Variants of a nanobody against the flagellar chaperone FliS

A leucine on one helix of FliS, the flagellar secretion chaperone of Pseudomonadota, lay where the nanobody's CDR1 and CDR2 converged on the target. From there the site spread over neighbouring helices and into the adjoining loops. All structures and binding effects described here were computed, not measured.

The target sequence: MTFNQRGINAYRNVNVSSAVPYADSVQLIQMLFDGLMTSLADAEGHFERNDIKGKHDAIGRSTKIIVGLQGALDFNQGGELATNLSDLYDYCVRRLLKANIRNDIDGIKEVRSLLNEIKGAWEEIPQLLNKDIPATMAS

The starting nanobody, a VHH of 116 residues: QLQLVESGGGLVQAGGSMRLSCAASGSIAALFMGWHRQAPGKQRELVAAIAYTYTRYDDSVKGRFTISRDNTKNTVYLQMNSLKVEDTAVYYCARIYFWRGAKDYWGQGTQVTVSS

Computed backbone of the complex, before any changes:
Amino acid sequence: MTFNQRGINAYRNVNVSSAVPYADSVQLIQMLFDGLMTSLADAEGHFERNDIKGKHDAIGRSTKIIVGLQGALDFNQGGELATNLSDLYDYCVRRLLKANIRNDIDGIKEVRSLLNEIKGAWEEIPQLLNKDIPATMAS
Amino acid sequence: QLQLVESGGGLVQAGGSMRLSCAASGSIAALFMGWHRQAPGKQRELVAAIAYTYTRYDDSVKGRFTISRDNTKNTVYLQMNSLKVEDTAVYYCARIYFWRGAKDYWGQGTQVTVSS
């Protein structure tokens, strides 16, 4: 899909250090991405168990997190990166809603893969040295 | 533009409690929100944040402060218990942005003074 490739390519073409988050919010963004990945995994698990209500609820949680991440973008200073991330988040929400309606686990897996790449890029930013993020004790 | 007005500060004795309020001019349900504070001679620091159902606290306030919100009233709260002299600061409510470059949109804040 050209939308998801545009989003990924734009991210890969930007100097990640120039898109540094505020230091105070580093732990919060990690919690949000961890919760998002968990919620998408829950949706896949509910799908595999034929639990339609559980799948719907997990997709609902996932879309609310993605919409919040989209709303936390700063277009005044973020430029093309913010626009491309916004387009990617919008695609992910639409893809999840279609996957839910069409009972399509591949849509859930696609969104999980795309957002995991974004999560990974955030983990490489030097400002992720704060030890309060949920995963710090595992390393 | 979303307007945010802080209130509820004042003078309180060490060990006491206080609740701050942040009234928003529009919906906050989809927004990530936070409380910051700035003590005299110090940098402004994030004290507590609420994003979707997730909350985050600075280590200095964990277990004593609780952030919450009421989306029907477009209001964010900071419940502060077991207050210490070190909590003395001006407290600010703000939206949370994850990218450098958001302009600093700070209101007047609300003064919290903790006496020993």

Numbering is sequential along each chain and follows no antibody scheme. The leucine was target Leu32, and binder Phe32, Ala51 and Tyr54 rested against it. From CDR3, Phe98 lay against target Ile29, Leu69 and Ala72, while Trp99 reached target Leu81, Leu85 and Trp122. Each candidate carried one change to the running best, initially this starting design.

The Tyr54Asn variant probably bound far less strongly. In CDR2, the tyrosine had covered target Met31, Leu32 and Gly35, and with asparagine the nanobody could not be placed reliably on FliS. A short polar amide was presumably a poor substitute for a ring on this nonpolar stretch of helix, and the tyrosine stayed.

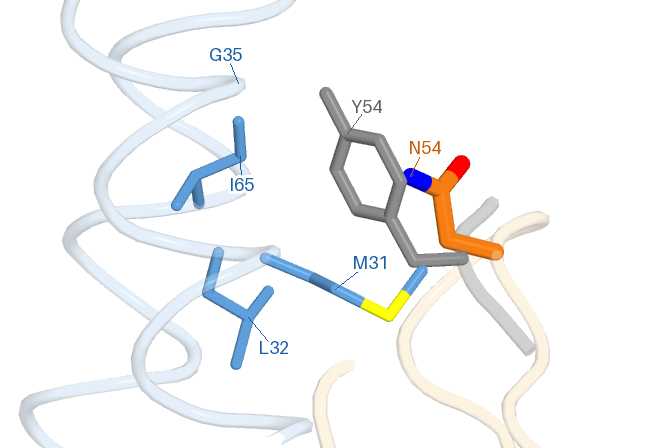
Tyr54Asn laid onto the earlier design's pose, with the old side chain in gray, the new one in orange, and target Met31, Leu32, Gly35 and Ile65 in blue. These views use one predicted model apiece and draw its polar contacts as dashes; some don't hold up in repeat predictions, and the text doesn't count them.

Arg56Tyr, modelled against the target, gave a large gain in predicted affinity. The arginine, also in CDR2, had leaned only on target Gln27, whereas the tyrosine also met Ser25 and Leu28, although binder Ile96 gave up its own contact with that leucine. A flat ring probably covered the start of this helix better than a flexible, charged chain. This candidate became the running best.

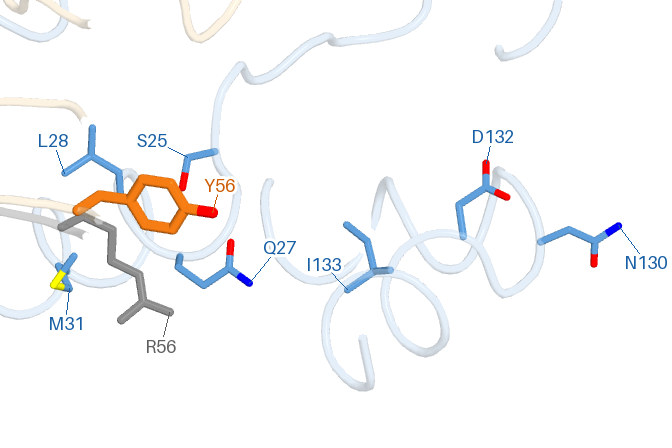
Arg56Tyr with target residues including Ser25, Gln27, Leu28 and Met31.

With Tyr54Met in place, FliS was predicted to be engaged far worse than by the running best. Methionine kept target Leu32 and added Ile65, and binder Tyr56 gained a hydrogen bond to target Gln27. However, binder Ala51 came away from target Leu28 and Leu32, and binder Tyr52 from target Ile65. Together with the asparagine result, this suggested that the ring's shape mattered beyond simple hydrophobicity. The change was dropped.

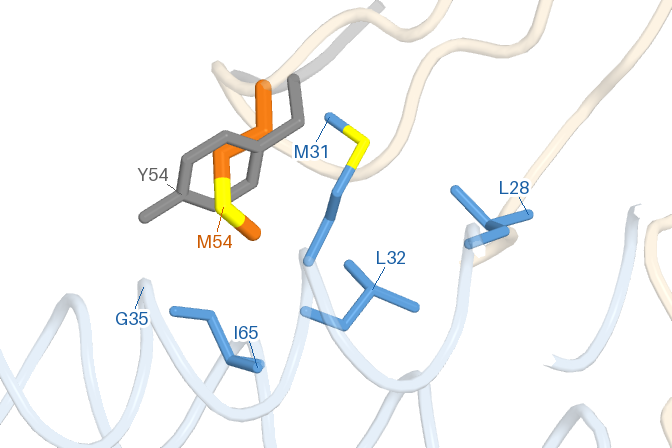
Tyr54Met with target Leu28, Met31, Leu32, Gly35 and Ile65.

Arg100Gly was expected to improve binding. The CDR3 arginine had hydrogen-bonded to target Tyr22 and lain against it and Asp74, while glycine only grazed those residues, Gln77 and Gly78. The contacts at this position therefore did not explain the gain, but glycine may have let the loop settle into a shape that a side chain hindered. It was carried forward with Tyr56.

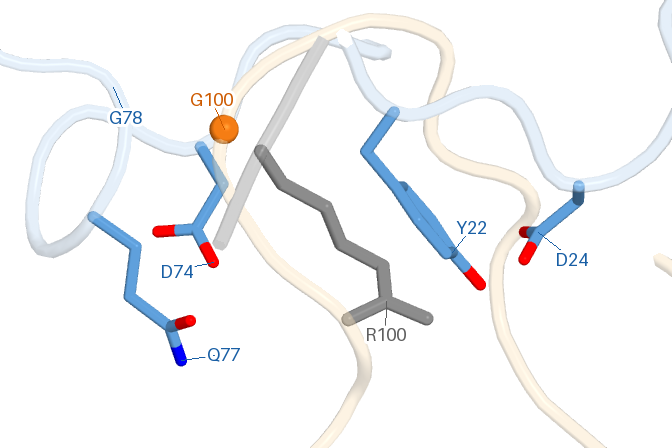
Arg100Gly with target Tyr22, Asp24, Asp74, Gln77 and Gly78.

In the calculations, Tyr97Phe left binding about the same. Phenylalanine at this CDR3 position preserved the contacts with target Tyr22, Ala72, Leu73 and Asp74 and the backbone hydrogen bonds to Asp24, while binder Phe98 picked up target Leu69. The hydroxyl apparently contributed little, and the running best stood.

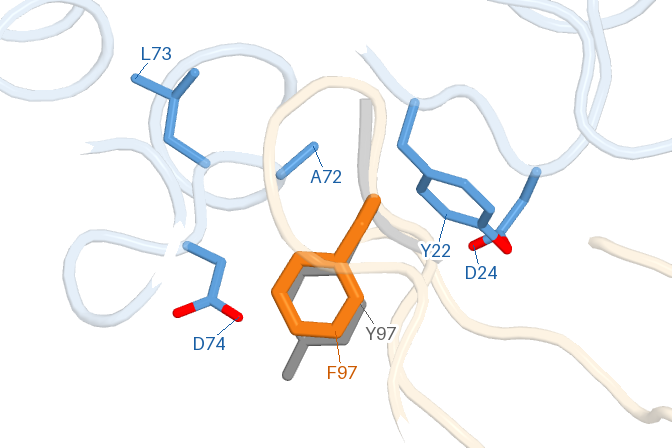
Tyr97Phe with target Tyr22, Asp24, Ala72, Leu73 and Asp74.

The Tyr52Trp variant was predicted to bind less strongly. The CDR2 tyrosine had lain along target Arg61, Lys64 and Ile65; tryptophan kept the last two but exchanged Arg61 for Gly68. New contacts from binder Tyr54 to target Met31 and from binder Phe98 to target Leu69 did not compensate. The smaller ring with its polar tip may have better suited this partly charged helix face, and it was retained.

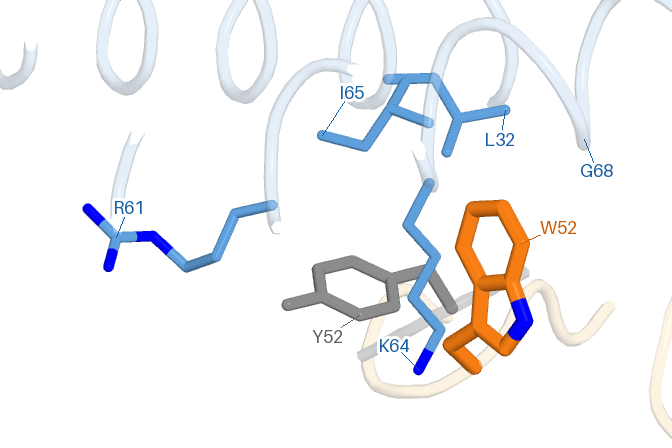
Tyr52Trp with target Leu32, Arg61, Lys64, Ile65 and Gly68.

For Ile96Tyr, the computed result was a large loss in affinity. The isoleucine in CDR3 had sat against target Asp24, and the variant gave no trustworthy model of the complex, so there were no new contacts to read. There may have been too little room for a long, rigid ring. Isoleucine stayed.

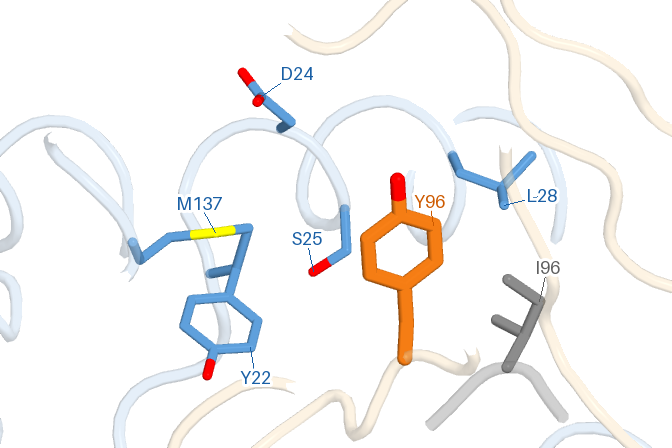
Ile96Tyr with target Tyr22, Asp24, Ser25, Leu28 and Met137.

With Phe98Leu, the nanobody was predicted to hold the target less well than the running best did. Phenylalanine had reached target Ala23, Leu28, Ile29, Leu32, Ala72 and Trp122. Leucine kept the backbone hydrogen bond with Ala72 but lost Ala23, Leu28 and Leu32, and binder Asp104 lost a hydrogen bond to target Gln77. The smaller side chain probably underfilled a hydrophobic pocket, and the candidate was set aside.

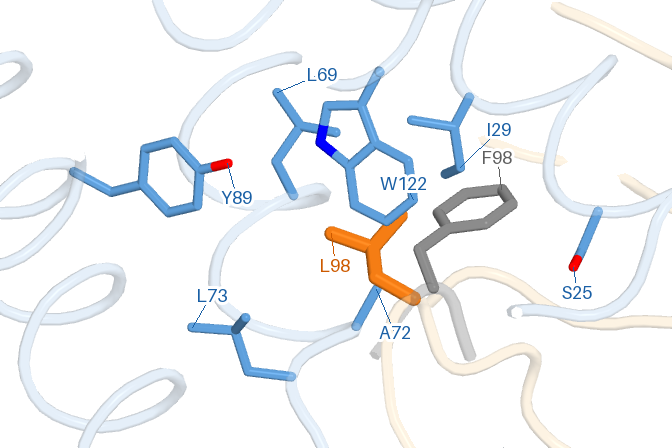
Phe98Leu with target residues including Ile29, Leu69, Ala72 and Trp122.

Ala102Lys was expected to leave binding much as it was. Lysine kept this CDR3 position's backbone hydrogen bond to target Gln77, but the alanine's contact with target Tyr22 disappeared, as did the bond from binder Asp104 to Gln77. Neither loss seemed to matter much, and the new charge found no partner. The change was not adopted.

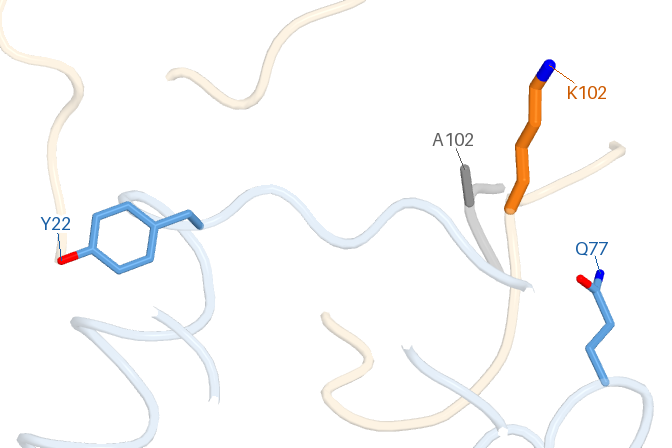
Ala102Lys with target Tyr22 and Gln77.

In the computational screen, Tyr97Ile was predicted to strengthen binding. Isoleucine let go of target Ala72 and Leu73 while keeping Tyr22, Asp74 and the backbone bonds to Asp24. Elsewhere, binder Arg95 gained a hydrogen bond to the backbone of target Leu73, binder Tyr54 met target Met31, and binder Phe98 traded target Trp122 for Leu69. A compact, beta-branched residue may have supported the backbone pairing better than either aromatic ring. Ile97 joined Tyr56 and Gly100 in the running best.

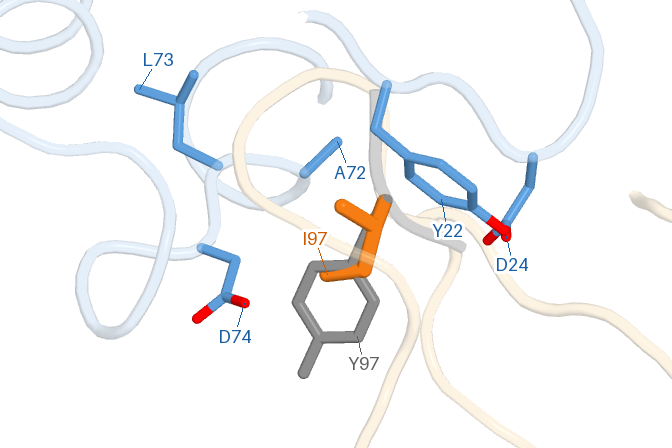
Tyr97Ile with target Tyr22, Asp24, Ala72, Leu73 and Asp74.

The Gly100Ala variant bound less strongly in the prediction. Where glycine had only brushed the target's loops, alanine pressed against target Gly78 and Ala82. Next door, binder Trp99 lost its hydrogen bonds to the backbone of target Asp74 and Gly78, along with its contact with Ala82. Even a methyl group seemed enough to unsettle the tryptophan, and glycine was kept.

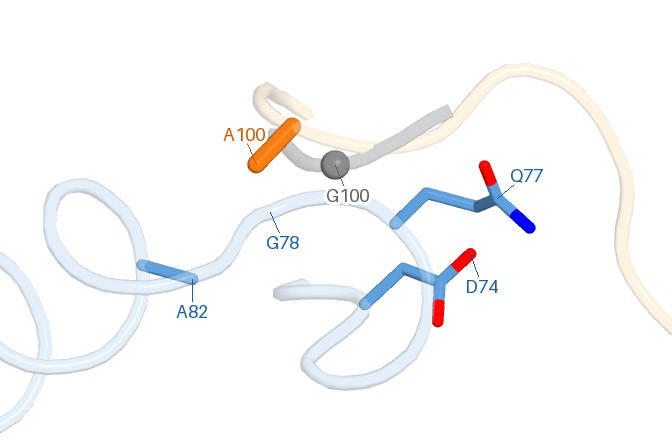
Gly100Ala with target Asp74, Gln77, Gly78 and Ala82.

Gly100Val, assessed against FliS, showed a loss in computed affinity. Valine replaced the glycine's glancing contacts with firmer ones to target Gln77, Gly78 and Leu81, but binder Trp99 lost the same interactions as with alanine. Arginine, alanine and valine had each ranked below glycine, which suggested that this turn needed either free space or glycine's backbone freedom. The running best was unchanged.

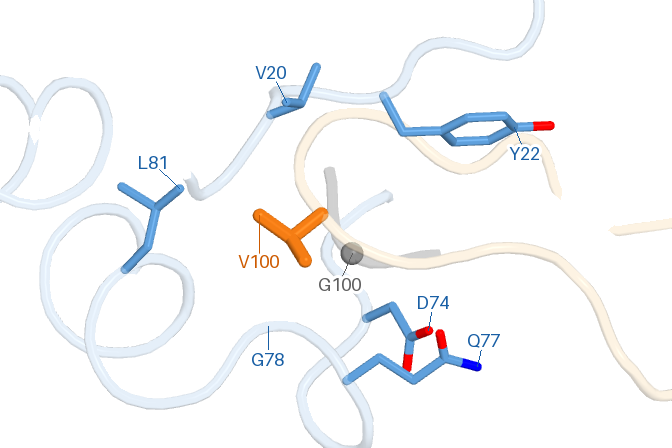
Gly100Val with target Val20, Tyr22, Asp74, Gln77, Gly78 and Leu81.

With Gly101Asn in place, the modelled hold on the target was weaker than that of the running best. This CDR3 glycine had skimmed target Tyr22, Asp74 and Gln77. In the variant, the asparagine's backbone and binder Tyr105 both hydrogen-bonded to target Asp74, but binder Trp99 and Ala102 lost their backbone bonds to target Tyr22 and Gln77, respectively. The loop had probably shifted into a less favorable fit, and the change was dropped.

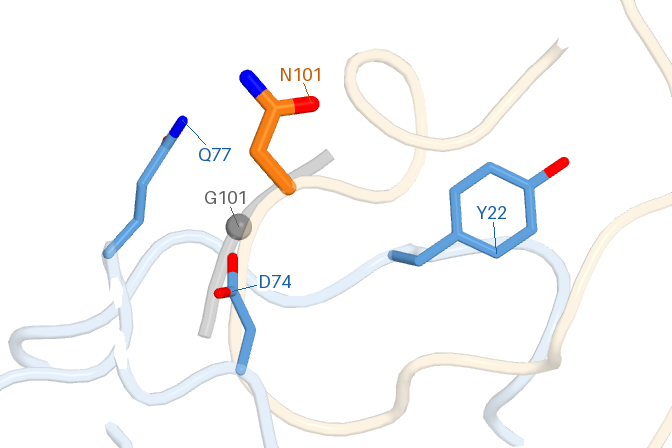
Gly101Asn with target Tyr22, Asp74 and Gln77.

Phe32Leu was expected to weaken binding greatly. The CDR1 ring had bridged target Leu32 on one helix and Gly68 and Leu69 on another, and with leucine no dependable binding geometry emerged. A glycine leaves a flat opening on a helix, which a ring plausibly covered better than a shorter, branched chain could. Phenylalanine remained.

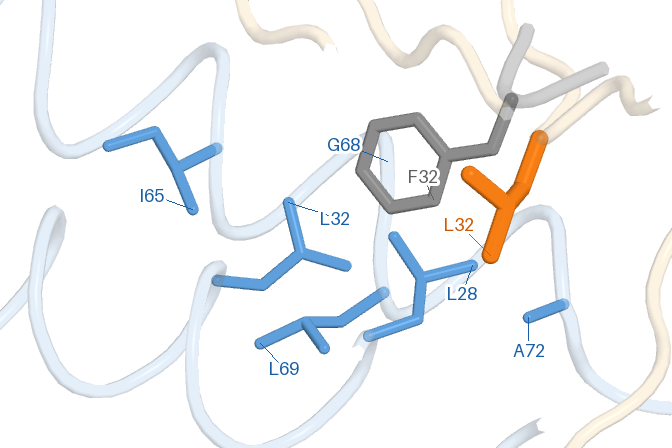
Phe32Leu with target Leu28, Leu32, Ile65, Gly68, Leu69 and Ala72.

The calculations predicted that Phe98Lys would weaken binding severely. Phenylalanine had been surrounded by target Ala23, Leu28, Ile29, Leu32, Leu69 and Ala72, whereas the lysine variant's position on FliS was left uncertain. Burying a charge among these nonpolar residues was probably costly, on top of the loss of the ring already seen with leucine. The candidate was discarded.

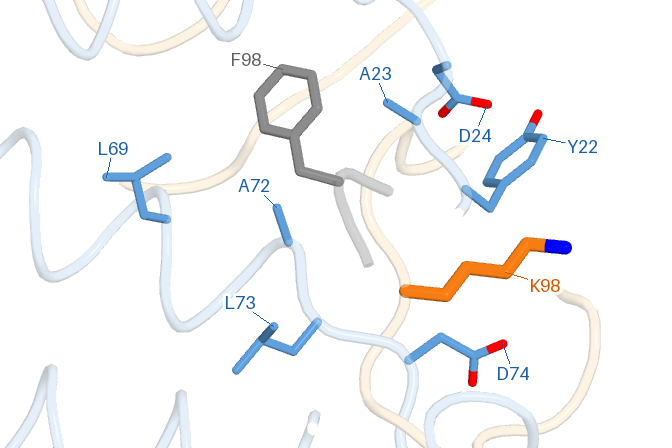
Phe98Lys laid onto the earlier design's pose, with target residues including Ala23, Leu69, Ala72 and Leu73.

The Ala102Val variant was predicted to bind about as strongly as the running best. Like lysine, valine kept the backbone bond to target Gln77 and lost the contact with target Tyr22; binder Phe98 also slipped off target Ala23. This position seemed to work mainly through its backbone, and alanine was left in place.

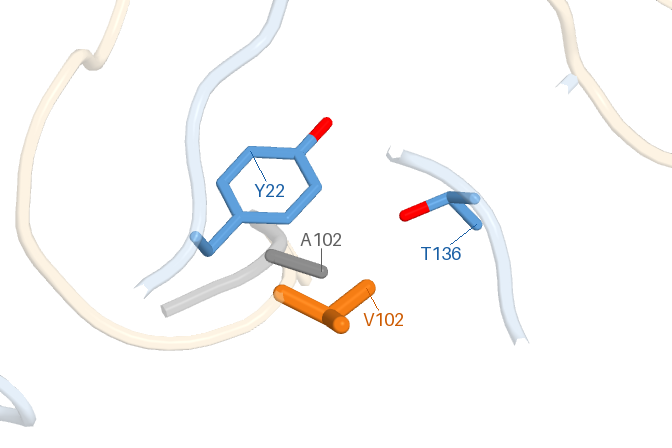
Ala102Val with target Tyr22 and Thr136.

The best design overall was Arg56Tyr/Tyr97Ile/Arg100Gly, which had a confidently modelled interface and was predicted to bind far better than the start.

Its sequence: QLQLVESGGGLVQAGGSMRLSCAASGSIAALFMGWHRQAPGKQRELVAAIAYTYTYYDDSVKGRFTISRDNTKNTVYLQMNSLKVEDTAVYYCARIIFWGGAKDYWGQGTQVTVSS

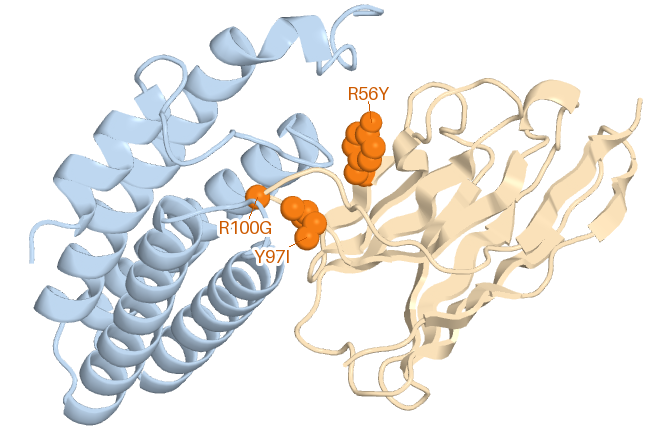
The whole final complex, with FliS in pale blue, the nanobody in pale orange and the Arg56Tyr/Tyr97Ile/Arg100Gly changes as orange spheres.

On the helices of FliS, the predictions favored aromatic side chains from the binder: Phe32 against target Leu32, Gly68 and Leu69, Tyr54 over target Met31 and Leu32, Tyr56 beside target Gln27 and Leu28, and Phe98 in the nonpolar pocket around target Ile29. Non-aromatic residues fared worse at these positions, even hydrophobic ones. More bulk was not a general remedy, since tyrosine outranked tryptophan at binder position 52 and isoleucine far outranked tyrosine at 96.

Along the target's loops, the predictions favored a CDR3 able to pair its backbone with target Tyr22, Asp24, Ala72 and Asp74. That went with a compact isoleucine at binder position 97 and glycines at 100 and 101, beside a Trp99 that made extensive contacts but was never varied. Position 102 accepted alanine, lysine or valine. The changes to avoid, by these predictions, were removing the rings that covered the helices, putting a charge at 98, a large ring at 96, and side chains on the glycine pair.